User: Which surface of this Flavobacterium DUF3887 domain-containing protein does my 85-residue minibinder cover?

Target sequence: MKKAFIFMSLWCITTTCFAQNDIHKKATDSFILHYNNNDFEMIYNSFSTTMQKSRPKNYFFSLFNKVKKEHGKLMFLEQTDYQENSQMKSRGQYYGHFETGKLQIKITANAKGEIIGLYILKDKIVL

Starting binder: QPNIDVLDRDYGFAEVNGKAISSDLIVDKNNKLYLELYDGNEEKTFFLAELTKENIKEKKAEAKQAFIEGGAYPPEFDEFLKQVQ

Reply: It covers a helical patch running from target Thr50 to Leu63, the strand from Ile116 to Leu121, and the tail ending at Leu127. The binder's first strand pairs with that target strand, backbone to backbone. Every structure and outcome here is computed, with no experiment behind it.

User: Taking the best design so far as the parent sequence each time, is binder edit p.Glu43Gln a help, a hindrance, or neither?

Reply: Neither, by prediction. Glu43 forms a salt bridge with target Arg55, which neutral Gln only grazes. The bridge seems dispensable, perhaps because binder Glu36 also pairs with that arginine.

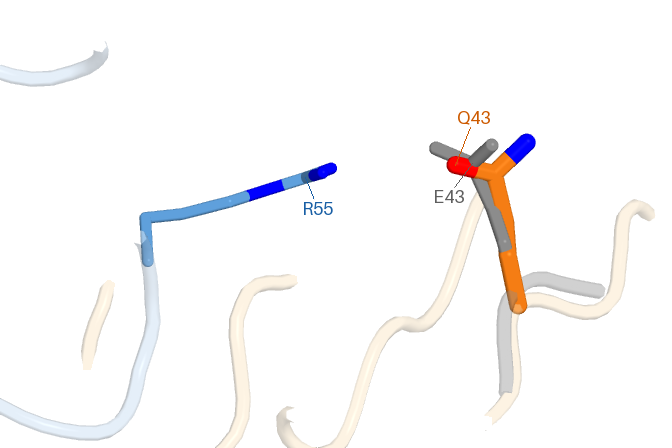
Edit p.Glu43Gln beside target Arg55, with the old side chain gray, the new one orange and target residues blue. Only one of the repeated predictions is pictured each time, with dashes for its possible hydrogen bonds; the text counts only contacts that most of the models share.

User: Would p.Asn31Asp be a gain or a loss?

Reply: Neither is predicted. Asn31, in the third strand, rests against target Leu127. Asp gives up that contact, while binder Ile68 picks up target Lys106. The parent sequence stays.

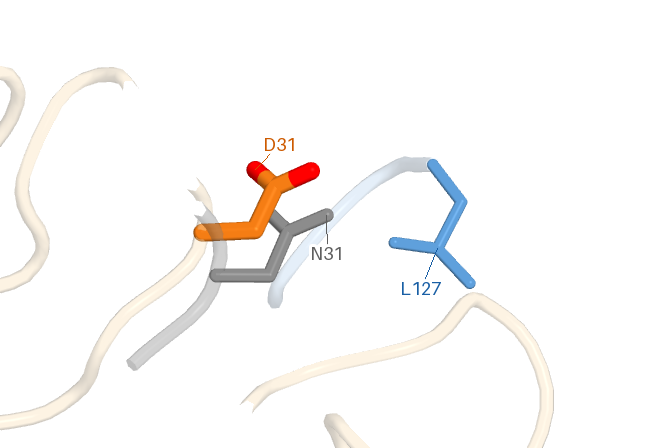
Edit p.Asn31Asp with target Leu127.

User: Does p.Phe13Val weaken or strengthen the grip?

Reply: It weakens the predicted grip. From the first strand, Phe13 nestles among target Met51, Arg55, Tyr59, Phe60, Leu63 and Leu118. Val keeps the backbone hydrogen bond to Leu118, but its side chain reaches only Met51 and Phe60, probably underfilling this largely hydrophobic pocket.

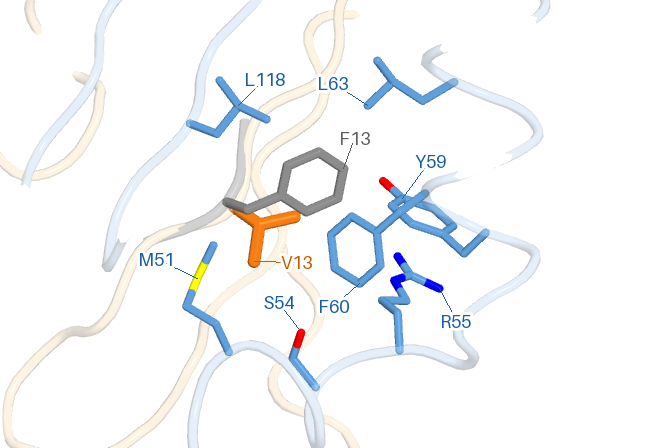
Edit p.Phe13Val among target Met51, Arg55, Tyr59, Phe60, Leu63 and Leu118.

User: Does p.Asp10Arg with p.Lys60Glu raise, lower, or preserve binding?

Reply: It lowers predicted binding. Like Asp10, Arg touches target Leu121 and bonds to the Lys122 backbone, and it also reaches Lys124 and Ile125. In the binder's first helix, Glu60 keeps Lys60's contact with target Ile125 and adds Lys124. These added contacts don't explain the drop, and neither edit is isolated.

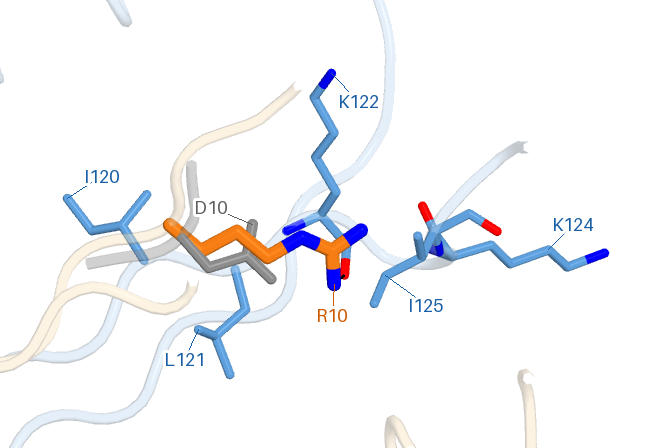
Edit p.Asp10Arg with target Leu121, Lys122, Lys124 and Ile125.

User: Say whether p.Ala20Asp hurts or helps.

Reply: It hurts badly in the prediction, and the mutant finds no reliable placement. Ala20, in the second strand, lies against target Thr50 and Ser54. That spot probably lacks room for a larger, charged group that needs water around it.

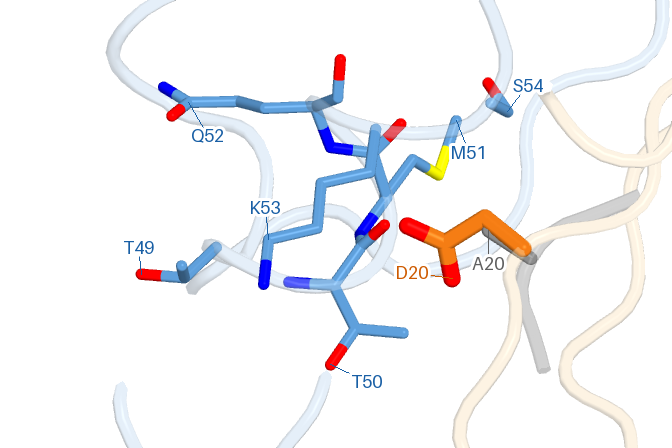
Edit p.Ala20Asp laid onto the parent's pose, near target Thr50, Lys53 and Ser54.

User: Would p.Leu25Lys compromise the binder's hold?

Reply: Yes, the predicted hold is far weaker. Leu25, in the second strand, has no lasting target contact. Lys reaches target Ile125, but the binder shifts, and its Phe13 and Asn31 lose side-chain contact with target Leu118 and Leu127 respectively. A charge may sit poorly in these hydrophobic surroundings.

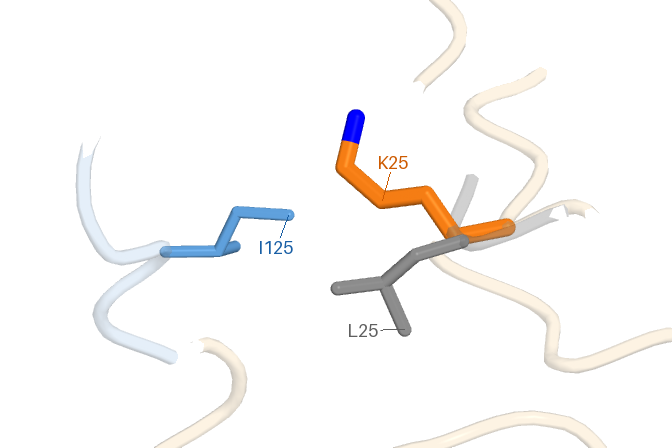
Edit p.Leu25Lys beside target Ile125.

User: What is your verdict on p.Arg9Phe?

Reply: A predicted hindrance. Arg9, in the first strand, just brushes target Tyr59 and Lys122. Phe lies against target Lys66, Glu70 and Lys122, charged neighbours that may be a poor setting for a nonpolar ring.

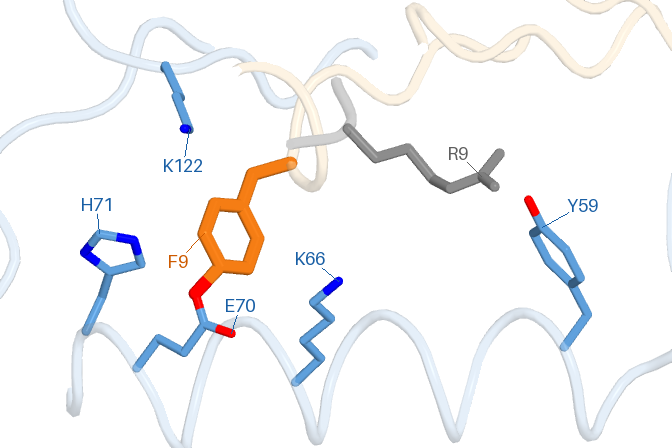
Edit p.Arg9Phe near target Tyr59, Lys66, Glu70 and Lys122.

User: Is p.Asp10Pro with p.Glu43Lys a gain or a loss?

Reply: A large predicted loss, with no dependable model of the complex. In the parent sequence, Asp10 bonds to the target Lys122 backbone and Glu43 pairs with target Arg55. Proline could distort the pairing strand and lysine could repel Arg55, but the effects can't be separated.

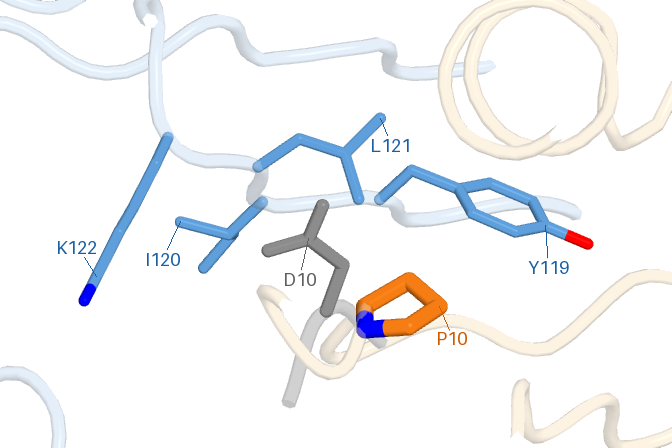
Edit p.Asp10Pro beside target Tyr119, Ile120, Leu121 and Lys122.

User: Does p.Leu25Ile weaken or strengthen the grip?

Reply: It greatly strengthens the predicted grip, and this mutant becomes the parent sequence. Ile meets target Ile125, which Leu did not steadily do, and binder Asp8 gains a salt bridge to target Lys66. Lys25 also reached Ile125, so contact alone is insufficient. Isoleucine's nonpolar, beta-branched shape plausibly suits both its own strand and that neighbour.

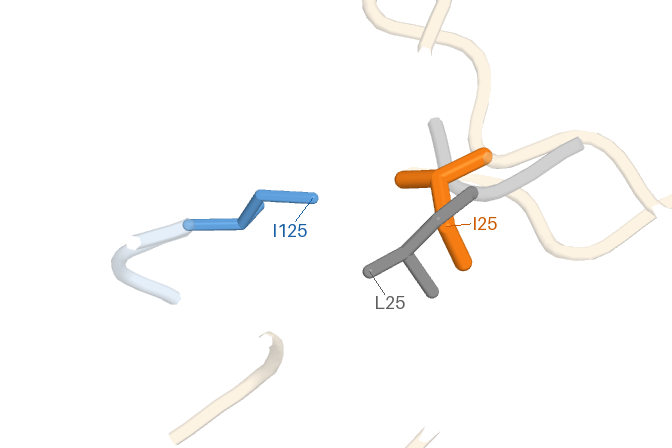
Edit p.Leu25Ile beside target Ile125.

User: Does p.Tyr11Met with p.Tyr38Glu raise, lower, or preserve binding?

Reply: It sharply lowers predicted binding. In the first strand, Met11 keeps Tyr11's contact with target Leu63 and its backbone bond to Ile120, but loses Tyr59. In the third, Glu38 replaces a ring lying against target Arg55 and adds a salt bridge to it. That bridge evidently doesn't compensate, though either edit could be responsible.

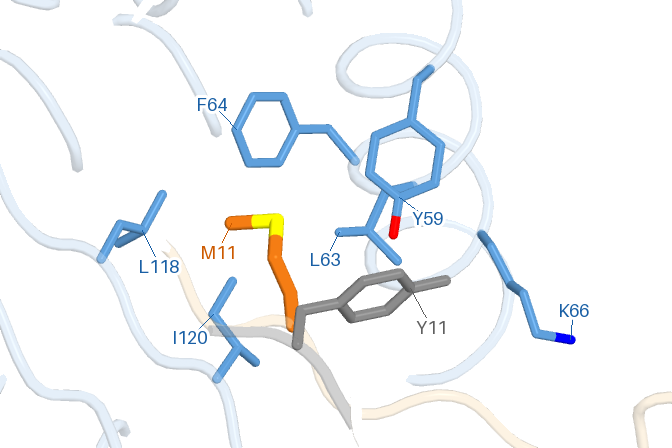
Edit p.Tyr11Met near target Tyr59, Leu63 and Ile120.

User: Does p.Ser22Ala hurt or help?

Reply: It hurts predicted binding severely. Ser22, in the second strand, hydrogen-bonds to target Arg55. Ala still touches the arginine but has no hydroxyl, and the binder shifts position. That bond probably helps set the alignment.

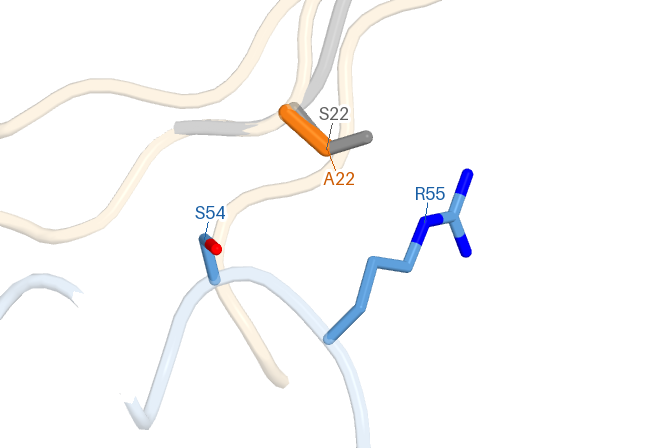
Edit p.Ser22Ala with target Ser54 and Arg55.

User: Would p.Arg9Tyr with p.Glu15Ile compromise the hold?

Reply: Very likely; the predicted hold is far poorer, with no trustworthy arrangement. In the parent sequence, Arg9 hydrogen-bonds to target Tyr59. Glu15, in the same strand, bonds to target Ser48, touches Thr50 and pairs with the Ile116 backbone. Ile cannot make the side-chain bond to Ser48, but an aromatic at position 9 has already fared poorly alone, so both edits may contribute.

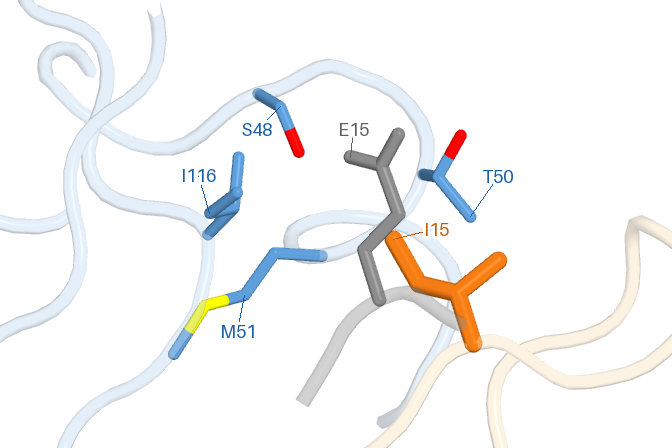
Edit p.Glu15Ile with target Ser48, Thr50, Met51 and Ile116.

User: Is p.Ala20Asn with p.Leu33Val a help, a hindrance, or neither?

Reply: A major hindrance, as modelled. Asn20 touches target Thr50, Lys53 and Ser54, just as Ala does. In the third strand, the shorter Val33 keeps target Leu127 but loses Leu33's contact with Ile125. Crowding at position 20 would fit the Asp result, although thinner packing against the tail could matter too.

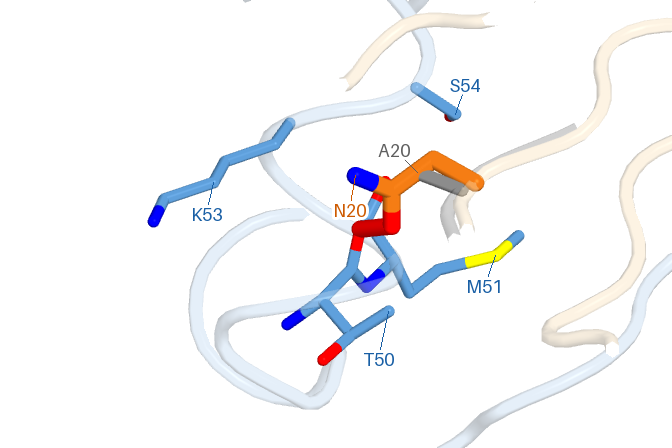
Edit p.Ala20Asn against target Thr50, Lys53 and Ser54.

User: Would p.Tyr11Ser with p.Val27Glu be a gain or a loss?

Reply: A predicted gain, and both edits enter the parent sequence. Ser11 only skims target Leu63, giving up Tyr11's contact with Tyr59 and its steady backbone bond to Ile120. Binder Arg9 now lies against target Tyr59 and bonds through its backbone to Lys66, perhaps using the freed space. Neither Val nor Glu at second-strand position 27 has a lasting target contact, and neither edit can take sole credit.

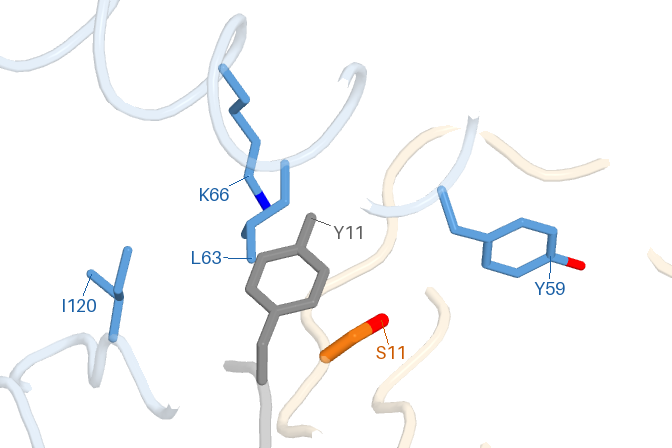
Edit p.Tyr11Ser near target Tyr59, Leu63, Lys66 and Ile120.

User: Does p.Leu37Ala with p.Pro74Leu weaken or strengthen the grip?

Reply: It weakens the modelled grip. Third-strand position 37 makes no steady contact either way, and Leu74 loses the loop proline's faint touch on target Tyr119. Nearby, binder Pro75 leaves target Arg91, and Glu76 leaves target Lys106 and Thr108. Either edit might alter how the binder's second helix is presented.

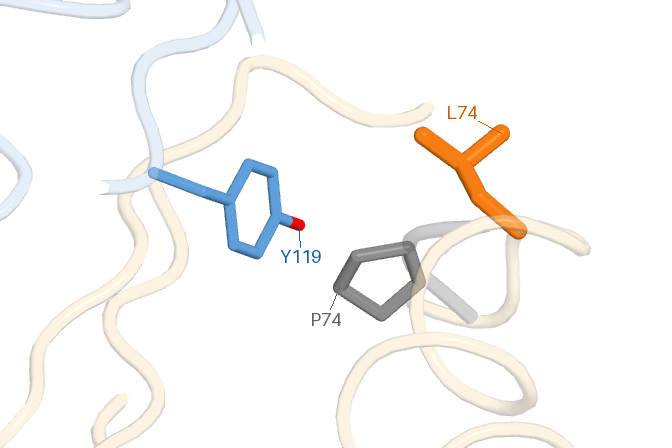
Edit p.Pro74Leu near target Tyr119.

User: Does p.Ile56Tyr raise, lower, or preserve binding?

Reply: It roughly preserves predicted binding, so the parent sequence stays. Both side chains reach from the first helix to target Leu127, suggesting that this edge has room for a ring but gains little from it.

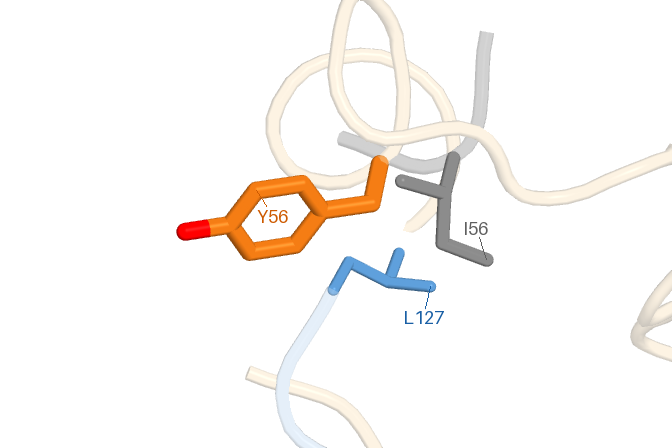
Edit p.Ile56Tyr beside target Leu127.

User: Say whether p.Arg9Glu hurts or helps.

Reply: It hurts, by prediction. Glu removes a positive charge near target Arg55 and forms a salt bridge with target Lys122. However, it gives up Arg9's contacts with target Tyr59 and Lys66, and binder Asp8 loses its bridges to Lys66 and Lys122. Better charge matching at one position seems to unsettle the surrounding network.

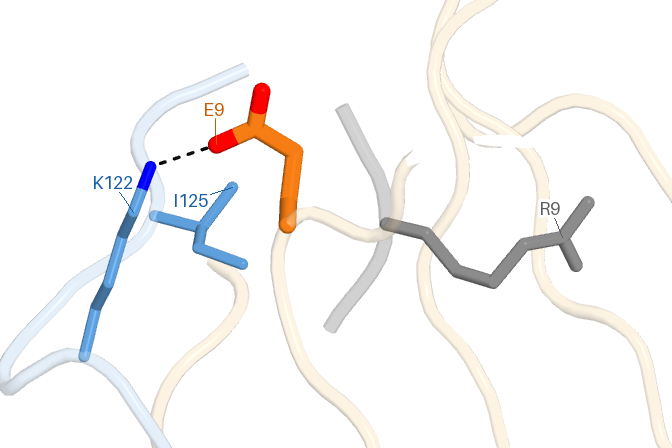
Edit p.Arg9Glu with the parent laid onto the new pose, near target Lys122 and Ile125.

User: Would p.Phe80Ile compromise the hold?

Reply: Yes, the computed hold weakens. From the second helix, both Phe and Ile touch target Tyr119 and Leu121. The broad ring may cover them better, though the contacts alone don't show why.

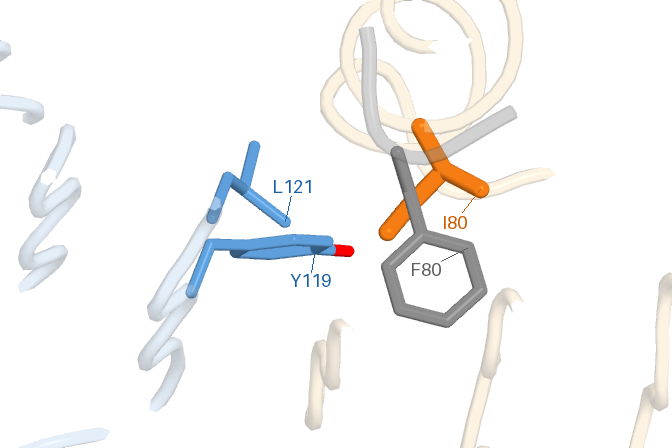
Edit p.Phe80Ile against target Tyr119 and Leu121.

User: Which design comes out best overall?

Reply: The one carrying p.Tyr11Ser, p.Leu25Ile and p.Val27Glu. Its interface is confidently modelled, and its predicted binding is far better than at the start.

Final binder: QPNIDVLDRDSGFAEVNGKAISSDIIEDKNNKLYLELYDGNEEKTFFLAELTKENIKEKKAEAKQAFIEGGAYPPEFDEFLKQVQ

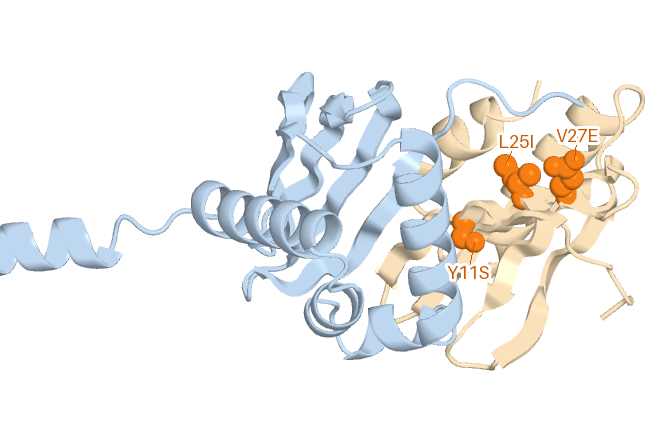
The whole final complex, with the target pale blue, the binder pale orange and side chains that differ from the start as orange spheres.

User: What does this target want from a binder?

Reply: The predictions favor a strand paired with target Ile116 and Leu118, with a large hydrophobic side chain like binder Phe13 filling the pocket by target Met51 and Phe60. They favor tiny Ala20 against target Thr50 and Ser54, and the Ser22 hydroxyl at target Arg55. Binder Glu36 and Asp24 also pair with that arginine, while Glu43's charge appears optional.

Along the target's strand and tail, they favor nonpolar cover: binder Phe80 over Tyr119 and Leu121, and Ile25 against Ile125. Binder Asp8 and Asp10 complement target Lys66 and Lys122, with Arg9 best left between them. Position 11 can be small, at least alongside Glu27, and positions 31 and 56 tolerate the changes tried.

They disfavor shrinking Phe13 or Phe80, enlarging Ala20, removing the Ser22 hydroxyl, and putting lysine at position 25. An added contact or salt bridge does not by itself improve predicted binding.